# Editing a minibinder against an Acidithiobacillus Smr domain

The surface covered by this binder consisted mainly of one face of a target helix, with a neighbouring strand and loop along its edge. It offered acidic and basic side chains alongside aromatic rings. The target was an Smr domain-containing protein from Acidithiobacillus, and the binder was a helical miniprotein of 85 residues. All structures and binding outcomes described here were computed, not measured.

Target sequence: MESGDEWLYLRSGLSPALLRDLRRGRFRIQERLDLHGCTVEDARTELATFLREARQWRWTCICVIHGKGLGSPGRVPVLKRLVGGWLMRHQEVLAFAQARPEEGGSGALRVLLGWPRRR

Starting binder: MSLEEVKEPLKAYIKKVQEEIAEKIGDEELAKEVAKEVAKFTERIAKAKTEHDAHALARRFLRNVEKLAAKRGKEEEYEEILDEL

Computed backbone of the complex, before any changes:
């Protein structure tokens, strides 16, 4: 099975140090969402609901488990590419990177979120 | 934050969602189905043993209500309620 490419994202204008710190595990994961095994439509909706909850609780680092796509042609998980694309459309998403091995490795993303300050 | 300090705000939030649906959407059949979902959530969150499980139950509730609202053509109204809360 061919390894998938590591999917990395950093919002334009932010320091590369944020992405490096994220990849290195410097931010504590506050909650996890497990999407493996979901249909594409269910995964989209589950992610949207999860990000709404993250706003409510003002979580800054989360983990999204999308799975490794075992048995998939091309060996790149279908949900991995879709989840990354969906995350990039949310303005609160500052960066994401592959999770650490104990967090799911190539089957999961660490996601850094930013929220407006409260008055 | 203790487990109870997570559960209580979640229960209050779910009840507020129920109240807003009844008030702003006004679909009586949807309100009946939502009440069933609230009852299930209430039973399940009482048994939750971790903060993770409590959050997951709340997300399941919101997801199930979204499906119910979509079946009745009210998904956009439901999303607007959630955006305002």
């Amino acid at each position: 099975m061919e390894s998938g490419d590591e999917w990395l994202y950093l919002r334009s204008g932010l320091s590369p140090a944020l992405l490096r710190d994220l990849r290195r595990g410097r931010f504590r994961i506050q909650e996890r969402l497990d999407l493996h095994g979901c249909t594409v439509e269910d995964a989209r909706t589950e992610l949207a609901t999860f990000l709404r909850e993250a706003r409510q609780w003002r979580w800054t680092c989360i983990c999204v488990i999308h799975g490794k796509g075992l048995g998939s042609p091309g060996r790149v998980p279908v949900l991995k590419r879709l989840v990354g694309g969906w995350l990039m459309r949310h303005q609160e998403v500052l960066a994401f990177a592959q999770a650490r091995p104990e967090e799911g490795g190539s089957g999961a993303l660490r996601v850094l979120l930013g929220w407006p300050r409260r008055r | 934050m203790s487990l109870e300090e997570v559960k209580e705000p979640l229960k209050a939030y779910i009840k507020k969602v129920q109240e807003e649906i009844a008030e702003k959407i006004g679909d009586e059949e949807l309100a009946k189905e939502v009440a069933k979902e609230v009852a299930k959530f209430t039973e399940r969150i009482a048994k939750a043993k971790t903060e993770h499980d409590a959050h997951a139950l709340a997300r399941r509730f919101l997801r199930n209500v979204e499906k119910l609202a979509a079946k009745r053509g009210k998904e956009e109204e439901y999303e607007e309620i959630l955006d305002e809360l």

In the starting model, binder helix 3 lay against target T45, E46, T49, F50 and E53 and reached E31 on the strand. Helix 1 and the binder's N-terminus gathered around target Q56 and W57, while helix 4 met target R52. Each mutant was made from, and compared with, the best design so far, called the incumbent.

## 1. R59Y

There was reason to expect that R59Y made binding much weaker. On binder helix 3, R59 had rested against target T49, F50 and E53 and formed a salt bridge with E53. Tyrosine replaces a flexible, positive side chain with a rigid, neutral ring, which probably suited this acidic spot poorly. The mutant could not be placed reliably on the target, and the starting design remained the incumbent.

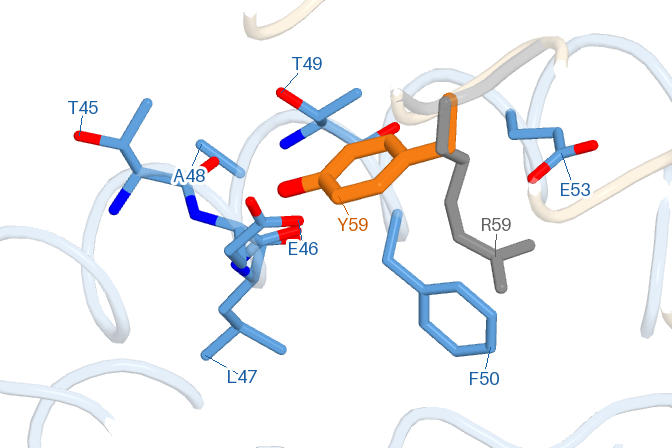
R59Y overlaid on the incumbent's pose, with the old side chain in gray, the new one in orange and target residues, including T49, F50 and E53, in blue. Here and below, any dashes link polar atoms that lie close in one sampled model; the text counts only contacts that most of the models share.

## 2. L62M

When L62M was modeled, the stability of the complex was essentially unaffected. Binder L62, on helix 3, had sat against target T49, whereas methionine only grazed it. Either hydrophobic side chain seemed acceptable, and leucine stayed.

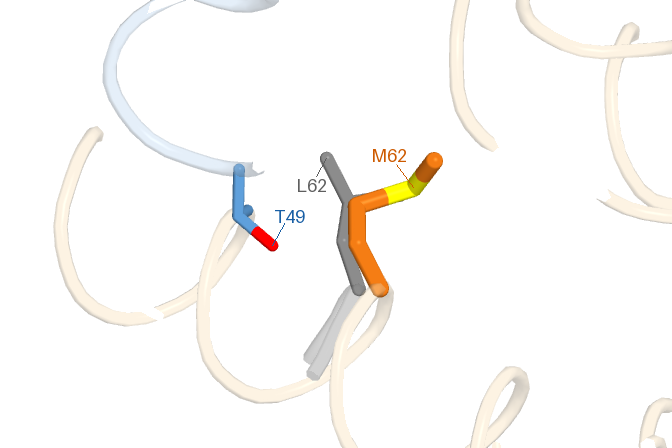
L62M beside target T49.

## 3. H52D/R59L/D83E

In the H52D/R59L/D83E mutant, predicted binding was far weaker than in the incumbent. Binder H52 had hydrogen-bonded to target E31, while R59 and D83 had formed salt bridges with target E53 and R52, respectively. Aspartate could repel E31, and leucine cannot pair with a charge, although D83E preserves an acid. No dependable pose emerged to test these explanations, and the edits were dropped.

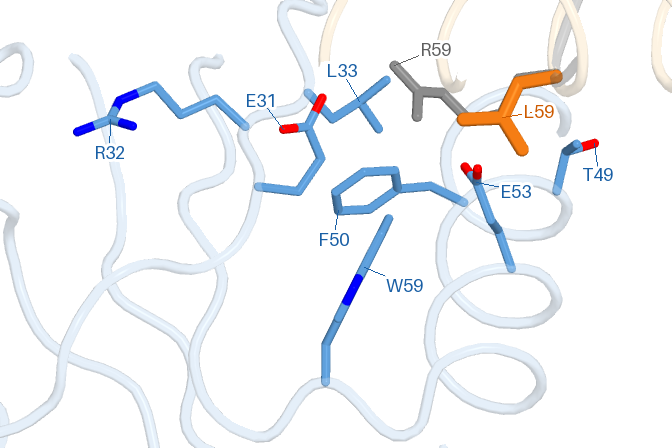
R59L overlaid on the incumbent's pose, near target T49, F50 and E53.

## 4. L82Q/L85Q

The L82Q/L85Q pair was expected to weaken binding greatly. On binder helix 4, L82 had leaned on target R52, while the terminal L85 had only brushed target Q56. Making both leucines polar may have disturbed hydrophobic packing at this end of the binder, but the mutant's placement was too uncertain to tell. The incumbent stood.

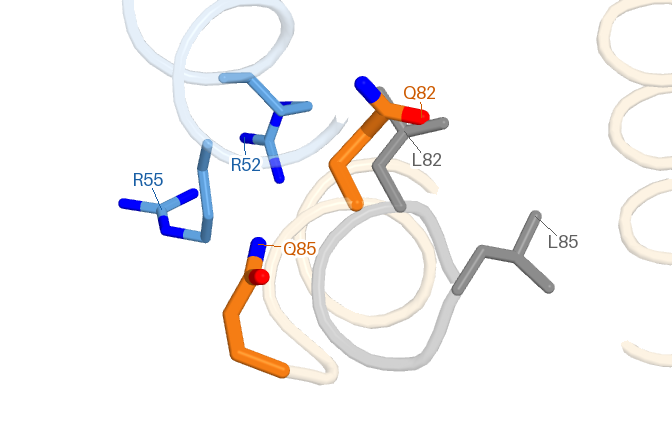
L82Q/L85Q overlaid on the incumbent's pose, with target R52 and R55.

## 5. A46D/A58Q

When A46D/A58Q was modeled, the complex was stabilized. Binder position 46, on helix 2, made no lasting target contact before or after. On helix 3, A58 had also lacked a partner, but the longer glutamine hydrogen-bonded to target Q56. That bond was a plausible source of the gain, although the edits were not separated. Both entered the new incumbent.

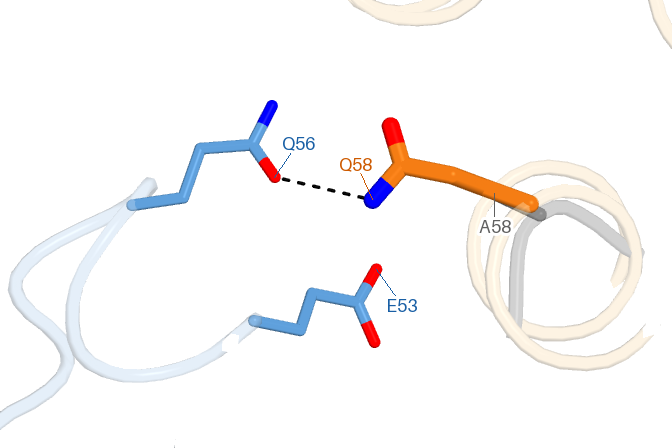
A58Q with target E53 and Q56.

## 6. L82Q

With L82Q alone, predicted binding was about as strong as in the incumbent. Glutamine preserved the binder's packing against target R52 and added a backbone hydrogen bond with target R55, without evident benefit, so L82 stayed. This suggested that the loss in mutant 4 came from L85Q or from the combination, though the incumbent had changed in between.

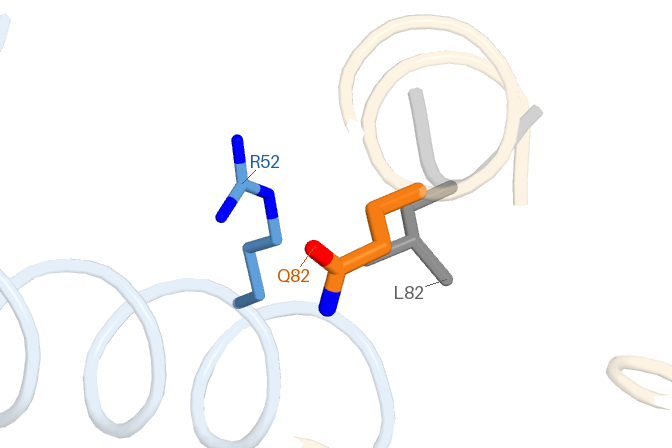
L82Q beside target R52.

## 7. P9K/E79L

There was reason to expect that P9K/E79L made binding stronger. Binder K9 lay against target W57 as proline had, and position 79 on helix 4 still only skimmed target R52. Elsewhere, binder R63 lost its salt bridge to target D42, so the contacts did not explain the gain. Removing a proline, which lacks a backbone hydrogen-bond donor, may have steadied helix 1. Both edits were carried forward.

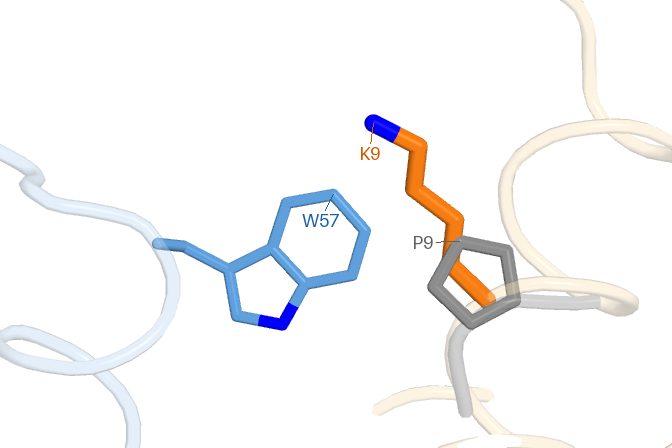
P9K beside target W57.

## 8. Y13L

When Y13L was modeled, the complex was destabilized. Leucine on binder helix 1 still met target Q56, as tyrosine had, but binder Q58 lost its hydrogen bond to that residue. The ring may have helped position these glutamines, an example of how an edit can act through its neighbours. Y13 was retained.

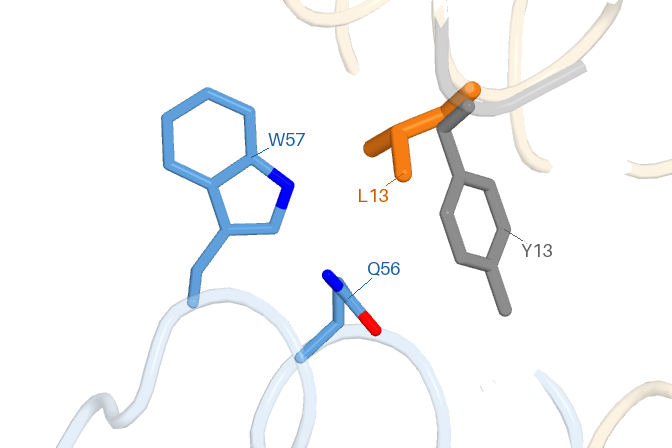
Y13L with target Q56 and W57.

## 9. R63N/E84D/L85M

In the R63N/E84D/L85M mutant, predicted binding was stronger than in the incumbent. On binder helix 3, R63 had stretched across target T45, E46 and T49, forming a salt bridge with E46. The shorter asparagine hydrogen-bonded to E46 and T49 while staying packed against T49. Binder position 84 remained without a stable contact, and 85 still only brushed target R55. A compact amide may have suited this polar patch, but its effect was not isolated. All three edits were kept.

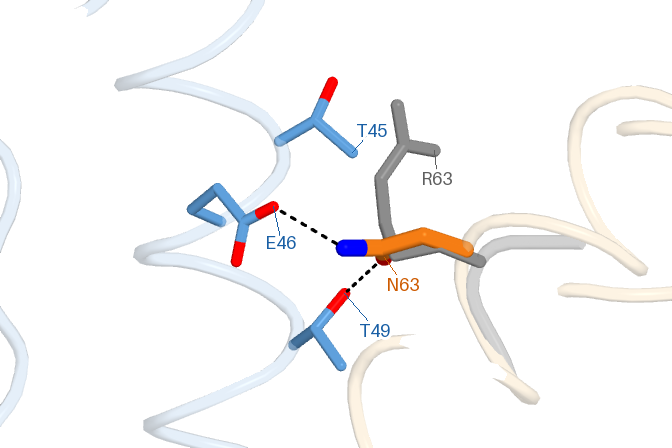
R63N with target T45, E46 and T49.

## 10. Y13F/R59M/L62T

Y13F/R59M/L62T was expected to make binding much weaker. The binder lost a hydroxyl near target Q56, the charge paired with target E53, and some hydrophobic bulk beside target T49. Methionine offers much of arginine's length without its charge, so the missing salt bridge was a reasonable suspect. No trustworthy pose was available to confirm this, and the edits were discarded.

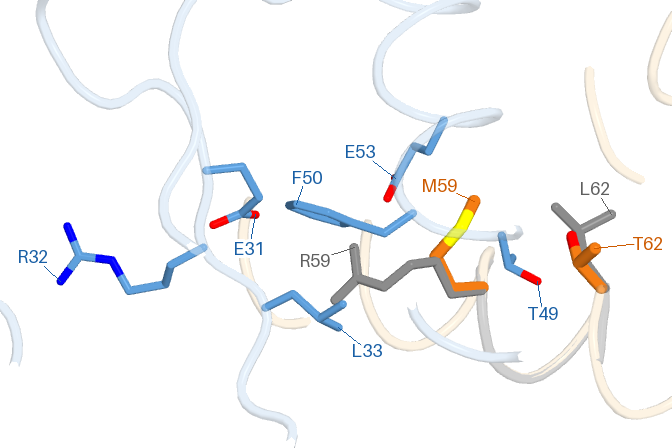
R59M/L62T overlaid on the incumbent's pose, near target T49, F50 and E53.

## 11. Q58N/R59Y/N63H

When Q58N/R59Y/N63H was modeled, the complex was severely destabilized and its geometry became uncertain. These helix 3 edits shortened the amide that reached target Q56, removed the charge facing target E53, and put a ring where asparagine had bonded to target E46 and T49. R59Y alone had been very damaging earlier, so little could be learned about its companions. None was kept.

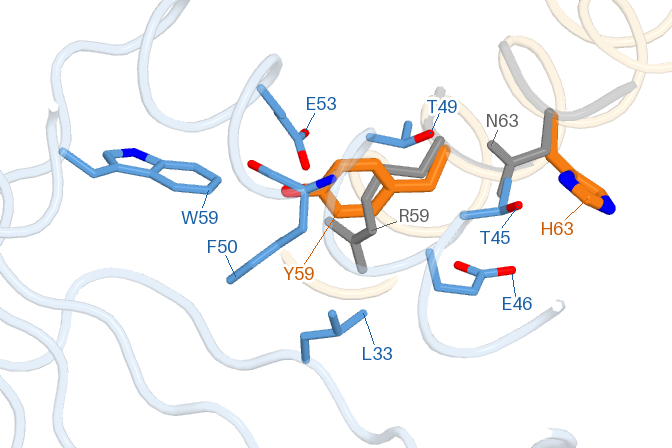
R59Y/N63H overlaid on the incumbent's pose, near target E46, T49, F50 and E53.

## 12. M1L/L10Y/R59Y

In the M1L/L10Y/R59Y mutant, computed binding was far weaker than in the incumbent, which stayed in place. Binder M1 and L10 had both nestled against target W57, but their replacements could not be located with confidence. Tyrosine at 10 might have crowded the tryptophan, although R59Y could again have accounted for the whole loss.

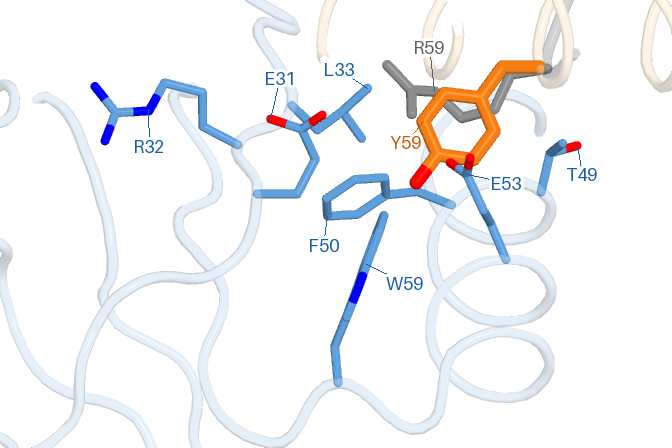
R59Y overlaid on the incumbent's pose, with target E31, T49, F50, E53 and W59 among the residues drawn.

## 13. Q58Y

There was reason to expect that Q58Y made binding stronger. Tyrosine maintained the binder's hydrogen bond to target Q56 and added packing against target E53 and Q56. Binder L79 also settled against target R52. The likely advantage was that tyrosine combines hydrogen bonding with a broad, rigid surface. Because the edit came alone, the gain could be assigned to it, and this mutant became the incumbent.

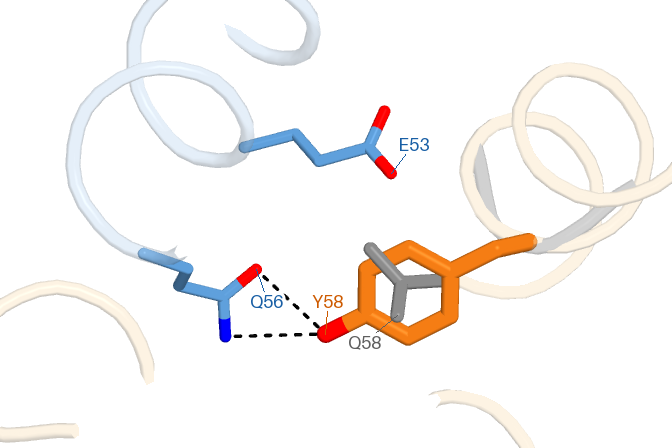
Q58Y with target E53 and Q56.

## 14. H55Y/R59W

When H55Y/R59W was modeled, the complex was greatly destabilized. On binder helix 3, H55 had hydrogen-bonded to target E53 while fitting against E53, W57 and W59. Larger rings at binder positions 55 and 59 may have crowded this region as well as removing the salt bridge to E53. No reliable binding arrangement was found, and both edits were rejected.

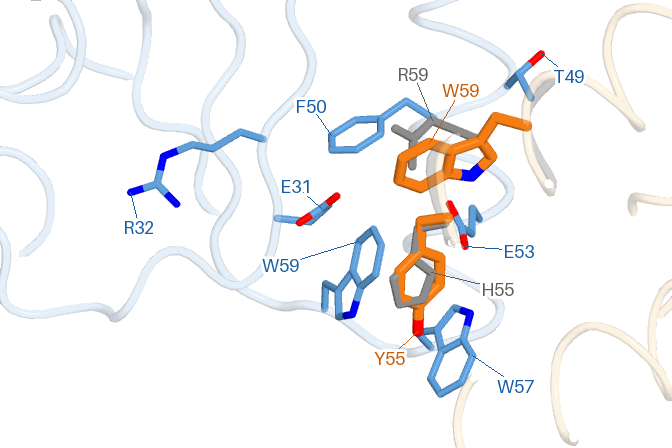
H55Y/R59W overlaid on the incumbent's pose, near target F50, E53, W57 and W59.

## 15. Y58G/N63R/L79E

In the Y58G/N63R/L79E mutant, predicted binding was much weaker than in the incumbent. Glycine gave up binder Y58's contacts with target E53 and Q56, and it also tends to loosen helices. Binder E79 made only glancing contact with target R52, where leucine had packed. The restored R63 formed salt bridges with target D42 and E46, but these apparently could not compensate. The incumbent was unchanged.

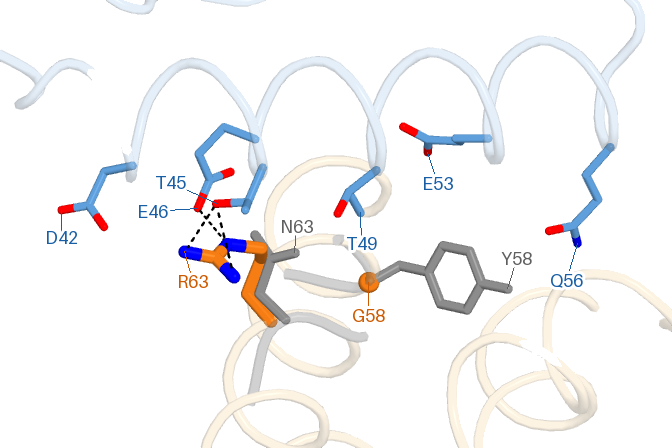
Y58G/N63R with target D42, T45, E46, T49, E53 and Q56.

## 16. L10V/Y13T

L10V/Y13T was expected to make binding neither stronger nor weaker. Both smaller helix 1 side chains drew away from the target: V10 scarcely reached W57, and T13 kept only a light touch on Q56, where tyrosine had covered Q56 and W57. Binder H55 gained packing against target E31. Given mutant 8, Y13 may have mattered less once position 58 was tyrosine, though the substitutions also differed. The edits were not adopted.

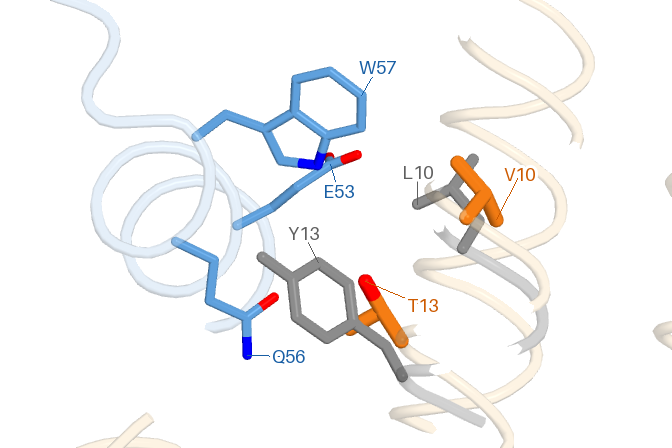
L10V/Y13T with target E53, Q56 and W57.

## 17. K9W/Y58K

When K9W/Y58K was modeled, the complex was strongly destabilized. Binder W9 still rested on target W57. K58 kept the hydrogen bond to target Q56 and formed a salt bridge with target E53, and binder Y13 gained a hydrogen bond to Q56. However, Y58's packing disappeared, as did that of binder N63 against target T49 and binder L79 against target R52. The added polar bonds seemed a poor exchange for close fit, and neither edit was kept.

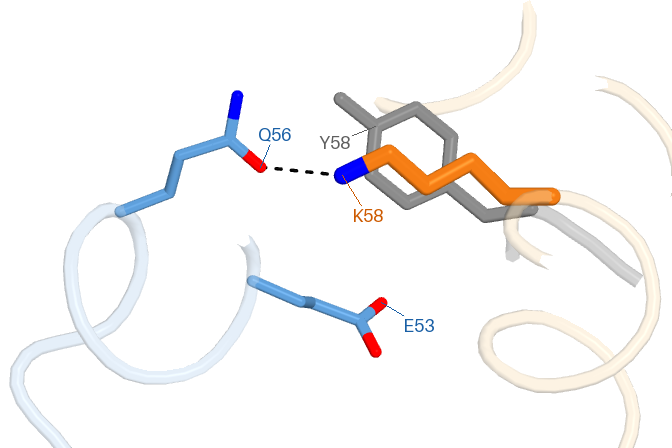
Y58K with target E53 and Q56.

## 18. V6I/Y58Q/L79F

In the V6I/Y58Q/L79F mutant, computed binding was far weaker than in the incumbent. On binder helix 1, I6 met target W57 as valine had. Q58 retained the hydrogen bond to target Q56 without the ring's packing, and F79 hardly reached target R52. Undoing the gain of mutant 13 probably contributed, though the other edits may have added to the loss. All were dropped.

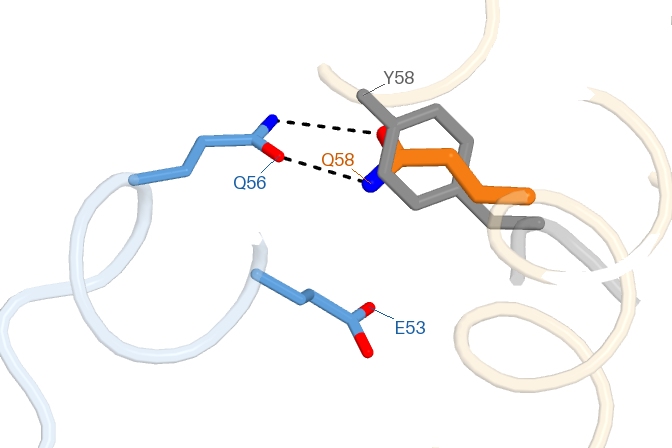
Y58Q with target E53 and Q56.

## 19. N63R/L79E/M85L

There was reason to expect that N63R/L79E/M85L left binding about the same. Binder R63 replaced asparagine's hydrogen bonds with a salt bridge to target E46 and packing across T45, E46 and T49. E79 had little contact with target R52, position 85 still just grazed target Q56, and binder Y13 gained a hydrogen bond to the Q56 backbone. Since N63R and L79E were tolerated here, Y58G was the likeliest cause of the loss in mutant 15. The incumbent was retained.

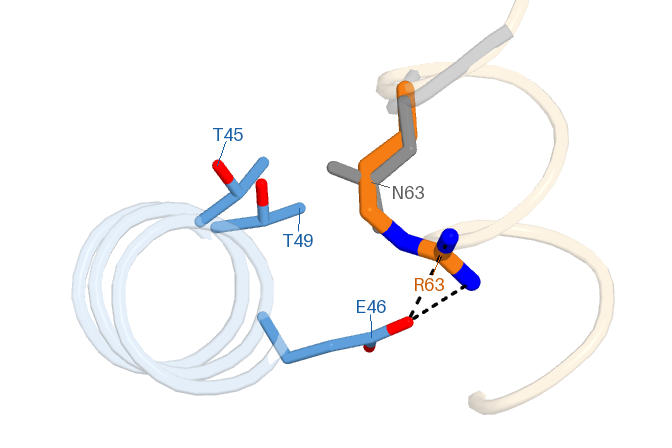
N63R with target T45, E46 and T49.

## The final design and what the target wants

The best design was mutant 13, which differed from the start by P9K/A46D/A58Y/R63N/E79L/E84D/L85M. It was predicted to bind far better than the starting binder, and its interface was modeled with confidence.

Final binder: MSLEEVKEKLKAYIKKVQEEIAEKIGDEELAKEVAKEVAKFTERIDKAKTEHDAHALYRRFLNNVEKLAAKRGKEEEYLEILDDM

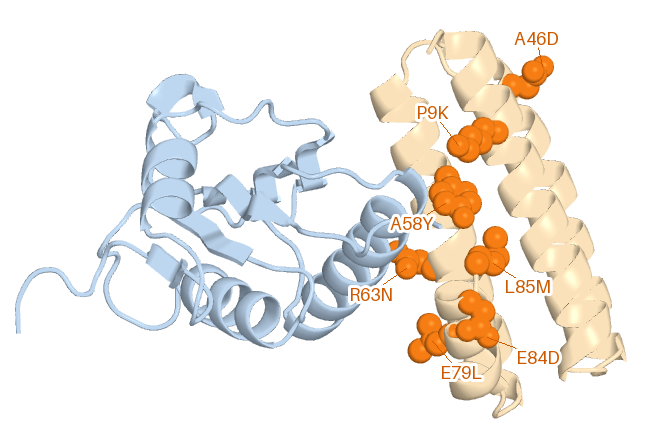
The final complex, with the target in pale blue, the binder in pale orange and side chains that differ from the start as orange spheres.

The predictions favored a binder whose helix 3 fitted closely around target E53 and Q56. At binder position 59 they favored arginine, which supplied both packing and a positive charge. Every mutant with an aromatic or other hydrophobic residue there fared far worse, although only tyrosine was tested alone. At 58 they favored tyrosine, which combined packing with a hydrogen bond, over glutamine, and mutants carrying glycine or lysine there did poorly. Binder H52 and H55 provided hydrogen bonds to target E31 and E53, but they were changed only alongside R59, so their own importance remained uncertain.

Around this centre, the predictions allowed more freedom. Binder position 63 accommodated asparagine or arginine, both able to bond with target E46, and position 62 accepted leucine or methionine. Binder M1, V6, K9 and L10 offered nonpolar surface to target W57, with Y13 alongside, although smaller residues at 10 and 13 were tolerated together. Near target R52, binder L79 and L82 supplied packing that could be altered at little cost, while D83 supplied an opposing charge. The predictions argued against Y13L when position 58 was glutamine, against making both 82 and 85 polar, and most of all against giving up R59 or the ring of Y58.